# Designing a nanobody against UPF0102 protein PTD2_07269

The target is UPF0102 protein PTD2_07269, from Alteromonadales.

Target sequence: MNWFSTVFQNSRDKGQYYEQLAQKYLISQGLTPVTCNFWCKLGEIDLIMQDKKTWVFIEVKYRKSQRYGGANVAFTTQKQQRLRRAIEHYIQLNQLQNSPLRVDFIAINGQNPYQFNWFKNVL

Starting nanobody, numbered sequentially rather than by an antibody scheme: EVKLVESGGGLVQPGGSLRLSCAASGSNSNLSIMGWYRQTPGKQRDLVADISASGLILYGDSVKGRFTISRDNTKNTVYLQMNSLKPEDTAVYYCYGLTVLGPEYWGQGTQVTVSS

Structure prediction before any mutation:
């Protein structure tokens, strides 16, 4: 079961796989995709989606196990700071200053089957 | 150039309250994030709280539940309501701000002292 990790060329490729996995799950839950992975000097947004008119900025994290809190613990204060800076940049670039928005966190745990824990409005 | 002007610091007894404010002025004073850091002598500045133009808030762990940050985008002003103050909250509190991709701007700092 380790060939999953050996197929990926670097940690960016592995992260993009889990971001796509989360996106598929969230589409099945009714969200509309906008883009995967927005990157700027200040930080990164893993997923950008819409829930009707609301722009949803989503942090994605994967853990094989729940040891030490698993993926549910990974949304640190420092990561939240970087995410907020990237979101404000995205808003300015796309002129979304008057659009409703929220920030969600989605944890992916385990492997075949994957478990998804979706935490809405975490900021 | 952006200029940040703090006010509201002072001496207060433990359990007391203070309200800090910081007004941004100057060219391009639309800051994407505004907030407060604090510093005790010999230590690095620690985040107290900040708030984005869109209303996303982050608190430092030591102040959650006691401090409340708010922002008036029409006045380019950020406010910090500090309740249930403790001696360990004694520090110089610095207003800071960021444009979207630009440098950080810092105020001169205001002293908050919590002592009997």
């Amino acid at each position: 079961m380790n060939w999953f990790s050996t197929v990926f060329q670097n940690s960016r490729d592995k992260g993009q796989y889990y971001e796509q996995l989360a996106q598929k799950y969230l589409i099945s839950q009714g969200l509309t995709p906008v883009t995967c992975n927005f990157w700027c000097k200040l930080g990164e947004i893993d997923l950008i989606m819409q829930d009707k008119k609301t722009w949803v900025f989503i942090e994605v994290k994967y853990r094989k196990s729940q040891r030490y809190g698993g993926a549910n613990v990974a949304f640190t204060t420092q990561k939240q700071q970087r995410l907020r800076r990237a979101i404000e940049h995205y808003i300015q670039l796309n002129q979304l200053q008057n659009s409703p928005l929220r920030v969600d966190f989605i944890a992916i745990n385990g492997q075949n089957p994957y478990q998804f824990n979706w935490f809405k409005n975490v900021l | 150039e952006v200029k940040l002007v703090e006010s509201g610091g002072g001496l207060v007894q433990p359990g007391g309250s203070l309200r800090l404010s910081c007004a941004a002025s100057g060219s391009n004073s639309n800051l994407s994030i505004m907030g407060w850091y604090r510093q005790t002598p010999g230590k690095q500045r620690d985040l107290v709280a900040d708030i984005s133009a869109s209303g996303l808030i982050l608190y430092g762990d030591s102040v959650k539940g006691r401090f409340t940050i708010s922002r008036d985008n029409t006045k380019n002003t950020v406010y910090l309501q500090m309740n249930s103050l403790k001696p360990e909250d004694t520090a110089v509190y610095y207003c800071y701000g960021l444009t979207v991709l630009g440098p950080e701007y810092w105020g001169q700092g205001t002293q908050v002292t919590v002592s009997s």

All structures and shifts in binding described here are computed, and none has been checked by experiment.

## 1. What does changing Ser32 to Ala do?

Ser32 to Ala, in the binder's CDR1 loop, is predicted to bind better. Both side chains rest against the target's Glu88, so losing the hydroxyl costs no contact. Nearby, the binder's Ile33 now packs against target Arg84, and its Asp50 gains a hydrogen bond to target Gln81. A small nonpolar group may let the loop settle more comfortably on this helical surface. This mutant becomes the current lead.

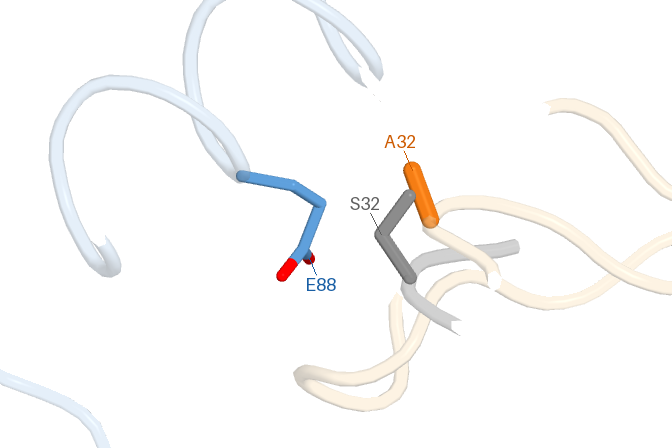
Ser32 to Ala beside target Glu88, with the old side chain in gray, the new one in orange and target residues in blue. Here and below, any dashes link polar atoms that lie close in one sampled model; the discussion ignores those that don't recur across predictions.

## 2. How does Asp50 to Asn fare?

Asp50 to Asn, in CDR2, has a strongly negative predicted effect. In the current lead, the aspartate forms a salt bridge with the target's Arg84 and a hydrogen bond with its Gln81. Asparagine is nearly the same shape but neutral, and the mutant finds no reliable binding position. The likely explanation is that the charge pair anchors the interface, so Asp50 stays.

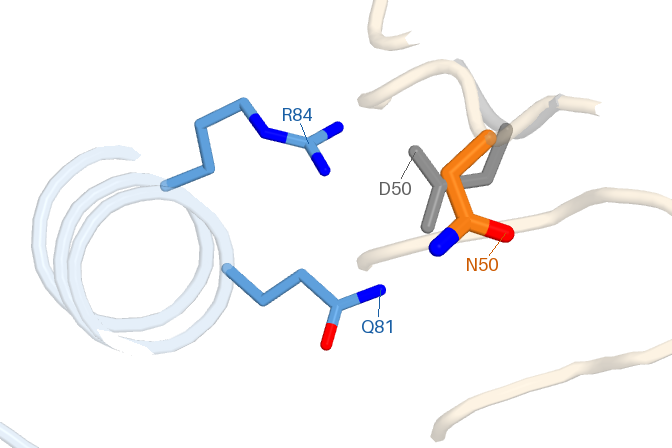
Asp50 to Asn, overlaid on the earlier design's pose, with target Gln81 and Arg84.

## 3. What happens when Ala53 becomes Leu?

With Ala53 changed to Leu, predicted binding is about the same. This CDR2 position only grazes the target's Glu88, whichever side chain it carries. The extra bulk seems to find nothing to grip and nothing to collide with. The current lead keeps alanine.

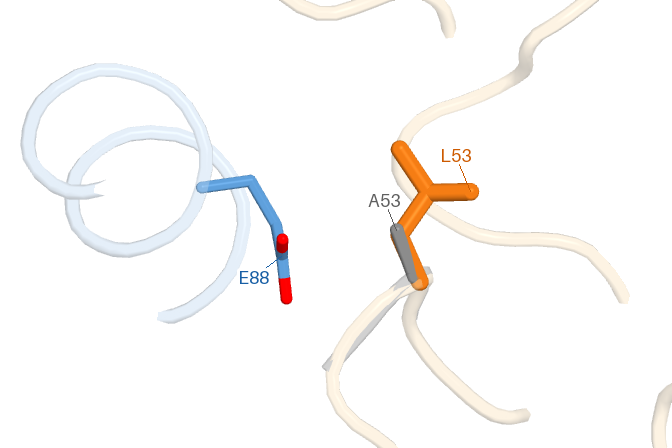
Ala53 to Leu near target Glu88.

## 4. What comes of changing Leu101 to Gln?

The binder's Leu101 to Gln, in CDR3, is favored by the calculation. The leucine lies against the target's Cys40, whereas the glutamine packs against target His89 and hydrogen bonds to it. An amide on a flexible side chain can offer both surface contact and a polar partner, which plausibly suits a histidine. Gln101 joins Ala32 in the current lead.

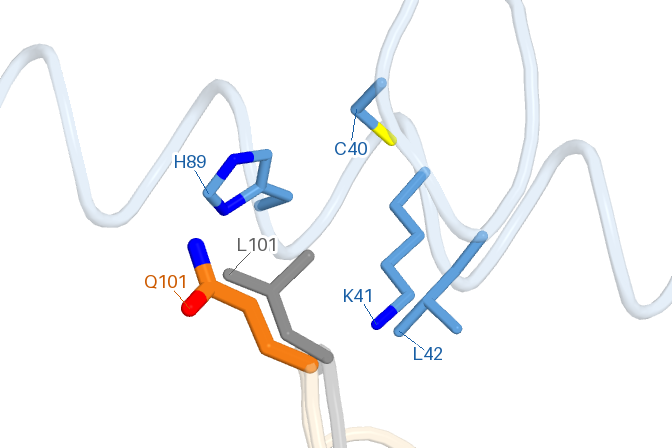
Binder Leu101 to Gln, with target Cys40, Lys41, Leu42 and His89.

## 5. What about Asp50 to Gln, Ile51 to Ser, Leu58 to Phe and Thr99 to Ile?

Changing Asp50 to Gln, Ile51 to Ser, Leu58 to Phe and Thr99 to Ile makes the modelled interaction far weaker. In the current lead, Asp50 holds the target's Arg84 and Gln81, while Ile51 just brushes that arginine. Leu58 sits on target Thr77 and Gln80, and Thr99 makes a backbone hydrogen bond with target Arg85.

The mutant has no dependable docked structure. Losing the charge at position 50 could be enough to explain this, given the asparagine result, but the changes cannot be judged separately. None is kept.

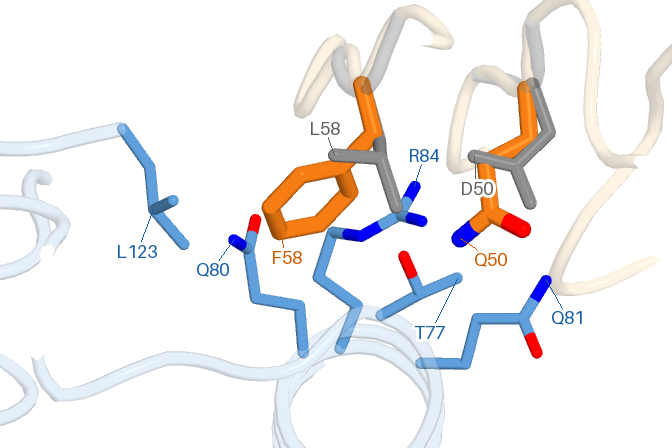
Leu58 to Phe and Asp50 to Gln on the earlier design's pose, with target Thr77, Gln80, Gln81, Arg84 and Leu123.

## 6. Where does Asp50 to Leu take the design?

Asp50 to Leu is computed to be highly unfavorable. Leucine branches much as aspartate does, but it can form neither the salt bridge to target Arg84 nor the hydrogen bond to target Gln81. Again no convincing complex emerges. With polar and greasy replacements both faring badly, the negative charge looks like the essential feature, and the current lead retains it.

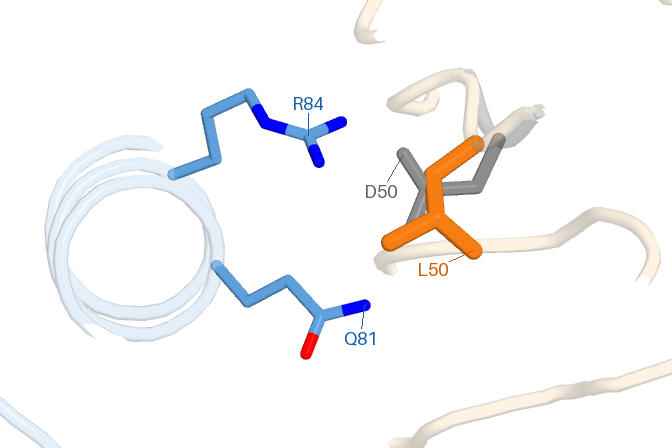
Asp50 to Leu, placed on the earlier design's pose, with target Gln81 and Arg84.

## 7. What is the effect of Ile33 to Phe?

Ile33 to Phe, in CDR1, is predicted to bind worse. The isoleucine packs against target Arg84, and the larger ring extends that contact to Arg85 and Glu88. Other parts of the binder let go, however. Asp50 loses its hydrogen bond to target Gln81, Leu56 leaves the target's Leu101, and Leu98 comes off target Arg85. The ring may gain its contacts by unsettling its neighbors. Isoleucine remains in the current lead.

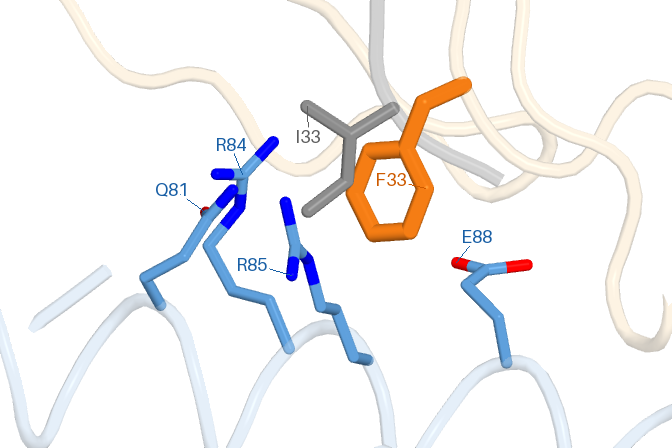
Ile33 to Phe, with target Gln81, Arg84, Arg85 and Glu88.

## 8. How does Ala53 to Ser turn out?

Ala53 to Ser is strongly disfavored by the calculation. Alanine hardly meets the target's Glu88, while serine forms a hydrogen bond with it, so the contacts do not explain the result. An added hydrogen bond is no guarantee of better predicted binding. Ala53 stays.

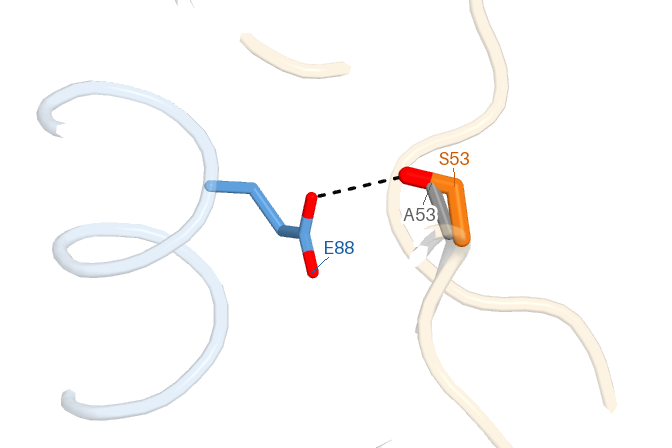
Ala53 to Ser beside target Glu88.

## 9. What follows from Asn28 to Leu, Ala32 to Asn, Leu98 to Ser and Val100 to Tyr?

For Asn28 to Leu, Ala32 to Asn, Leu98 to Ser and Val100 to Tyr together, the predicted effect is negative. Position 28 has no lasting contact either way, and Asn32 rests on target Glu88 as alanine does. Tyr100 reaches further than valine, adding a hydrogen bond to the packing on target His89 and touching target Leu42 and Gln92. The binder's Ser52 also gains packing against target Arg84.

On the other side of the ledger, Ser98 gives up leucine's contact with target Arg85. Binder Asp50 loses its hydrogen bond to Gln81, Thr99 loses its backbone bond to Arg85, and Leu58 leaves Thr77. These losses may outweigh the gains, though no single change can be blamed. The current lead is unchanged.

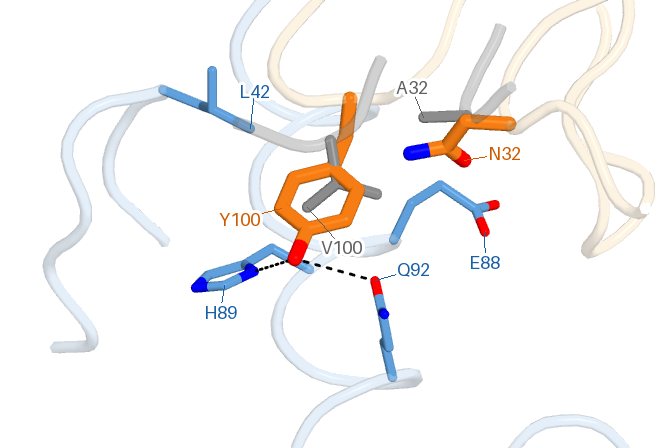
Val100 to Tyr and Ala32 to Asn, with target Leu42, Glu88, His89 and Gln92.

## 10. What does Asp50 to Asn do in the present background?

Asp50 to Asn, now alongside Gln101, is predicted to bind far worse. The aspartate's links to target Arg84 and Gln81 give way to a complex that cannot be placed with confidence. The altered CDR3 apparently cannot make up for the missing salt bridge, and Asp50 is retained.

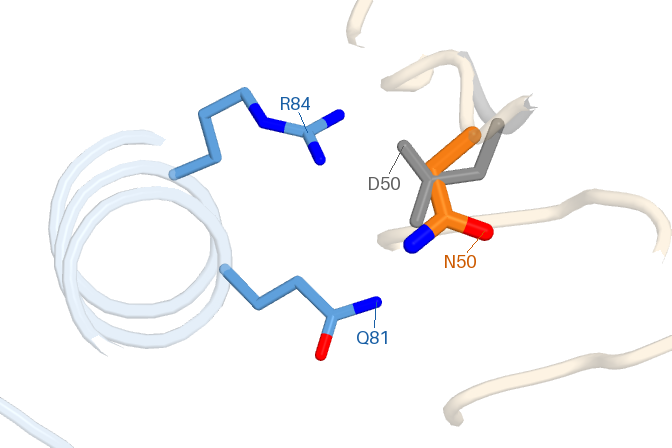
Asp50 to Asn, superimposed on the earlier design's pose, with target Gln81 and Arg84.

## 11. What about Ile33 to Phe, Thr99 to Asn, Val100 to Leu and Pro103 to Asp?

With Ile33 changed to Phe, Thr99 to Asn, Val100 to Leu and Pro103 to Asp, the modelled interaction gets stronger. Phe33 again spreads from target Arg84 onto Arg85 and Glu88. Leu100 keeps valine's contact with target His89 and also reaches Gln92. Asn99 drops threonine's backbone bond to target Arg85 and only skims Leu42, while position 103 has no persistent contact before or after.

Elsewhere, binder Ser54 gains packing on target Ile91, and Gln101 makes a backbone hydrogen bond with target Lys41. Binder Ala32 eases off Glu88, Asp50 loses its bond to Gln81, and Leu56 leaves the target's Leu101.

Since Phe33 alone was disfavored, the predicted gain may come from the CDR3 changes or from the combination. All four pass into the current lead.

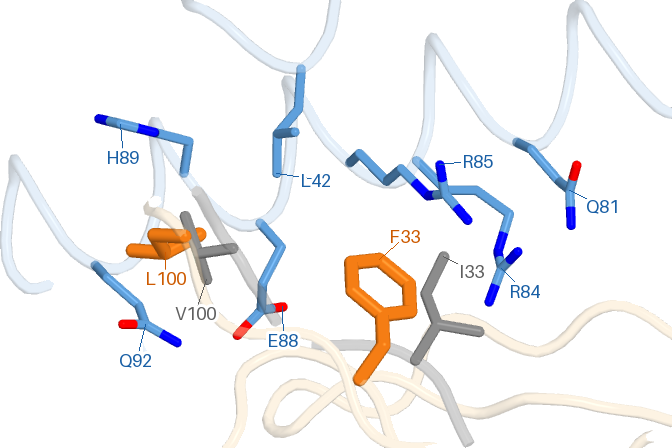
Val100 to Leu and Ile33 to Phe, with target Leu42, Gln81, Arg84, Arg85, Glu88, His89 and Gln92.

## 12. How do Asn28 to Asp, Ala32 to Ser, Gln101 to Leu and Asp103 to Pro play out?

The combination of Asn28 to Asp, Ala32 to Ser, Gln101 to Leu and Asp103 to Pro is computed to be unfavorable. Positions 28 and 103 still make no stable contact. Alanine at 32 lightly touches target Glu88 and Gln92, and serine only the latter. At binder position 101, the backbone hydrogen bond to target Lys41 is traded for packing on Leu42.

Binder Leu100 shifts off Gln92 and onto Leu42 and Glu88, Leu58 picks up Thr77, and Ser54 loses Ile91. The result agrees with the earlier preference for Ala32 and Gln101, without showing which change matters here. The current lead stands.

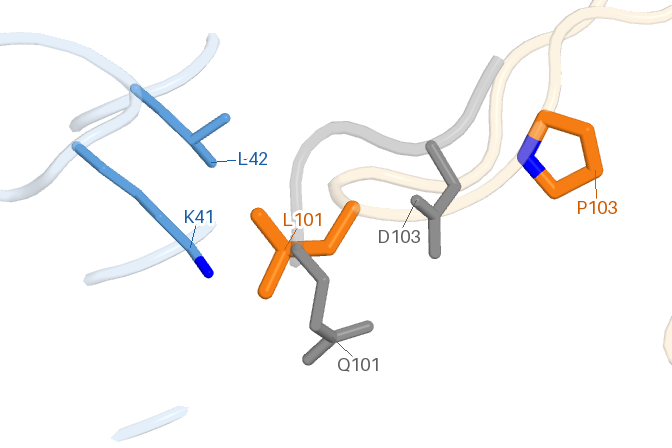
Binder Gln101 to Leu and Asp103 to Pro, with target Lys41 and Leu42.

## 13. What happens when Phe33 becomes Ile?

Phe33 to Ile leaves predicted binding essentially unchanged. The ring's packing on target Arg84, Arg85 and Glu88 shrinks to a light touch on the arginines, and binder Ser54 loses target Ile91. In exchange, binder Ala32 and Leu100 settle against Glu88, and Leu56 reaches target Val103.

Phenylalanine therefore seems dispensable, which points to the CDR3 changes as the source of mutant 11's predicted gain, without singling one out. The current lead keeps Phe33.

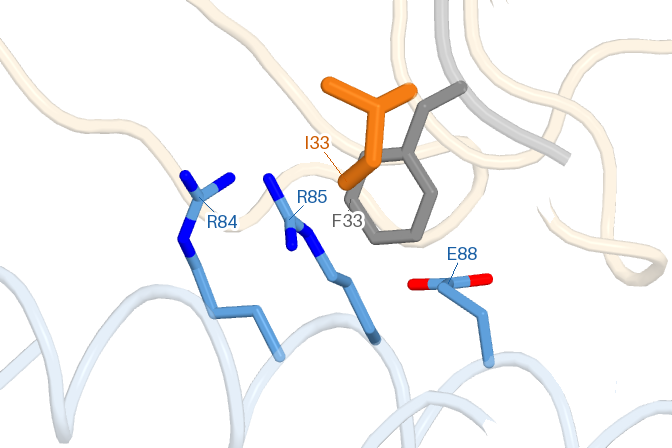
Phe33 to Ile, with target Arg84, Arg85 and Glu88.

## 14. What does changing Tyr96 to Phe do?

The calculation is largely indifferent to Tyr96 to Phe, at the base of CDR3. Either ring makes only glancing contact with target Arg85, suggesting that the hydroxyl contributes little. Binder Asp50 regains its hydrogen bond to target Gln81 with no clear predicted benefit, so that bond probably matters less than the salt bridge. Tyr96 stays.

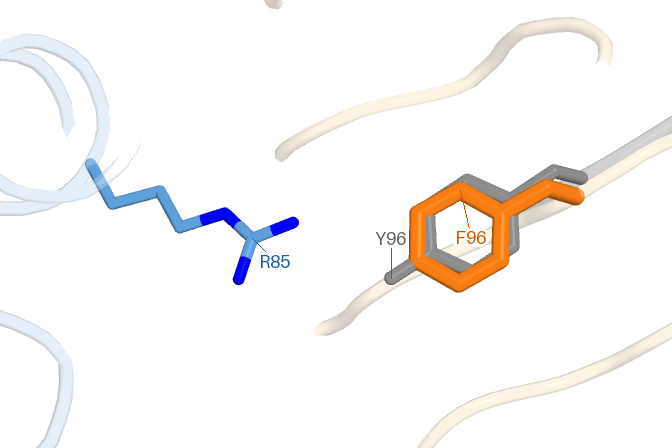
Tyr96 to Phe near target Arg85.

## 15. What comes of Ser54 to Tyr, Tyr96 to Phe, Leu98 to Ile and Leu100 to Val?

Ser54 to Tyr, Tyr96 to Phe, Leu98 to Ile and Leu100 to Val give a mutant that is predicted to bind much worse. In the current lead, Ser54 hydrogen bonds to target Glu88 through both backbone and side chain, and packs on Ile91. Leu98 lies against target Arg85, Tyr96 grazes it, and Leu100 covers target His89 and Gln92.

No trustworthy binding arrangement is found for the mutant. Phe96 was neutral alone, and Val100 was present in earlier leads. A bulky ring in serine's snug site is thus a reasonable suspect, but Ile98 or the combination could also be responsible. The changes are dropped.

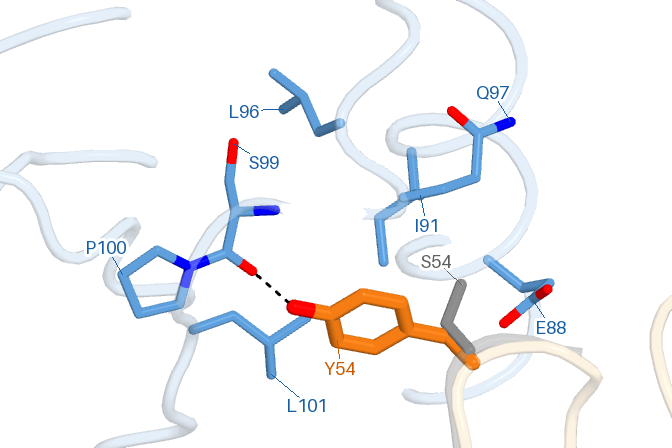
Ser54 to Tyr on the earlier design's pose, with target Glu88, Ile91, Leu96, Gln97, Ser99, Pro100 and Leu101.

## 16. How does Ala32 to Val fare?

The predicted effect of Ala32 to Val is negative. Alanine lightly touches target Glu88 and Gln92, whereas valine packs against Glu88. Closer contact does not help, perhaps because a branched side chain is awkward in this part of the loop. Alanine, preferred over both serine and valine, is kept.

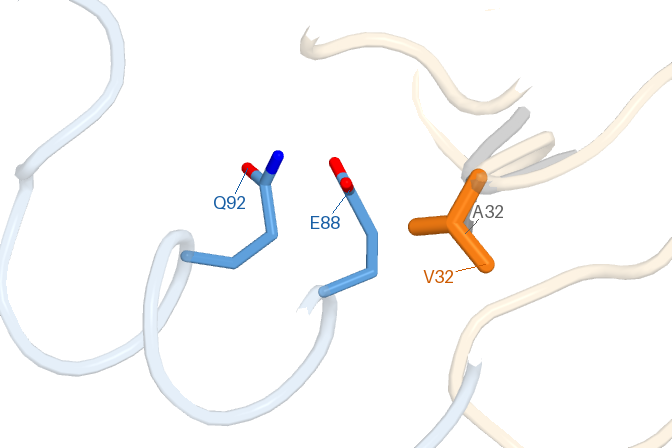
Ala32 to Val, with target Glu88 and Gln92.

## What does this target want from a binder?

The best design overall is mutant 11, which carries Ser32 to Ala, Ile33 to Phe, Thr99 to Asn, Val100 to Leu, Leu101 to Gln and Pro103 to Asp. It is predicted to bind far better than the starting nanobody, with moderate confidence in the modelled interface.

Final sequence: EVKLVESGGGLVQPGGSLRLSCAASGSNSNLAFMGWYRQTPGKQRDLVADISASGLILYGDSVKGRFTISRDNTKNTVYLQMNSLKPEDTAVYYCYGLNLQGDEYWGQGTQVTVSS

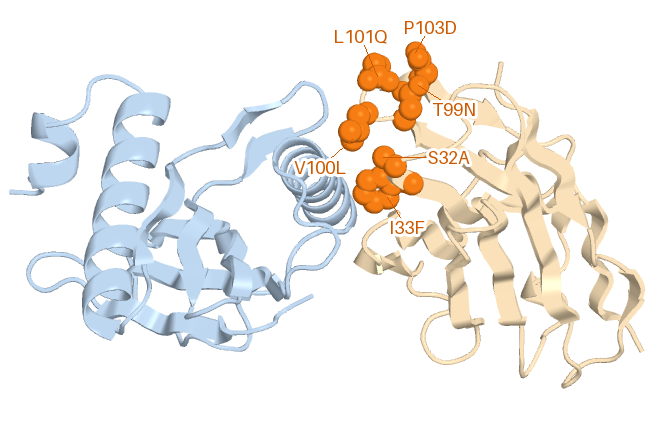
The final complex, with the target in pale blue, the binder in pale orange and side chains that differ from the start as orange spheres.

Above all, the predictions favor a negative charge at binder position 50, paired with Arg84 on the target's helical face. Small serines at binder positions 52 and 54 hydrogen bond to target Glu88, with Ser54 also touching Ile91.

Leucines supply much of the surrounding packing. Binder Leu56 lies on target Arg84 and Ile87, Leu58 on Gln80, Gln81 and Arg84, Leu98 on Arg85, and Leu100 on His89 and Gln92. These serines and leucines were never varied singly, so their roles are inferred mainly from the modelled structure.

The calculation prefers small, nonpolar alanine at binder position 32. It also prefers glutamine to leucine at binder position 101, where the final design makes a backbone hydrogen bond with Lys41 in a target loop. With the final CDR3, position 33 accepts isoleucine or phenylalanine.

The predictions argue most strongly against neutralizing Asp50 or placing serine at binder position 53. They also disfavor valine at 32 and, less certainly, a bulky ring at 54.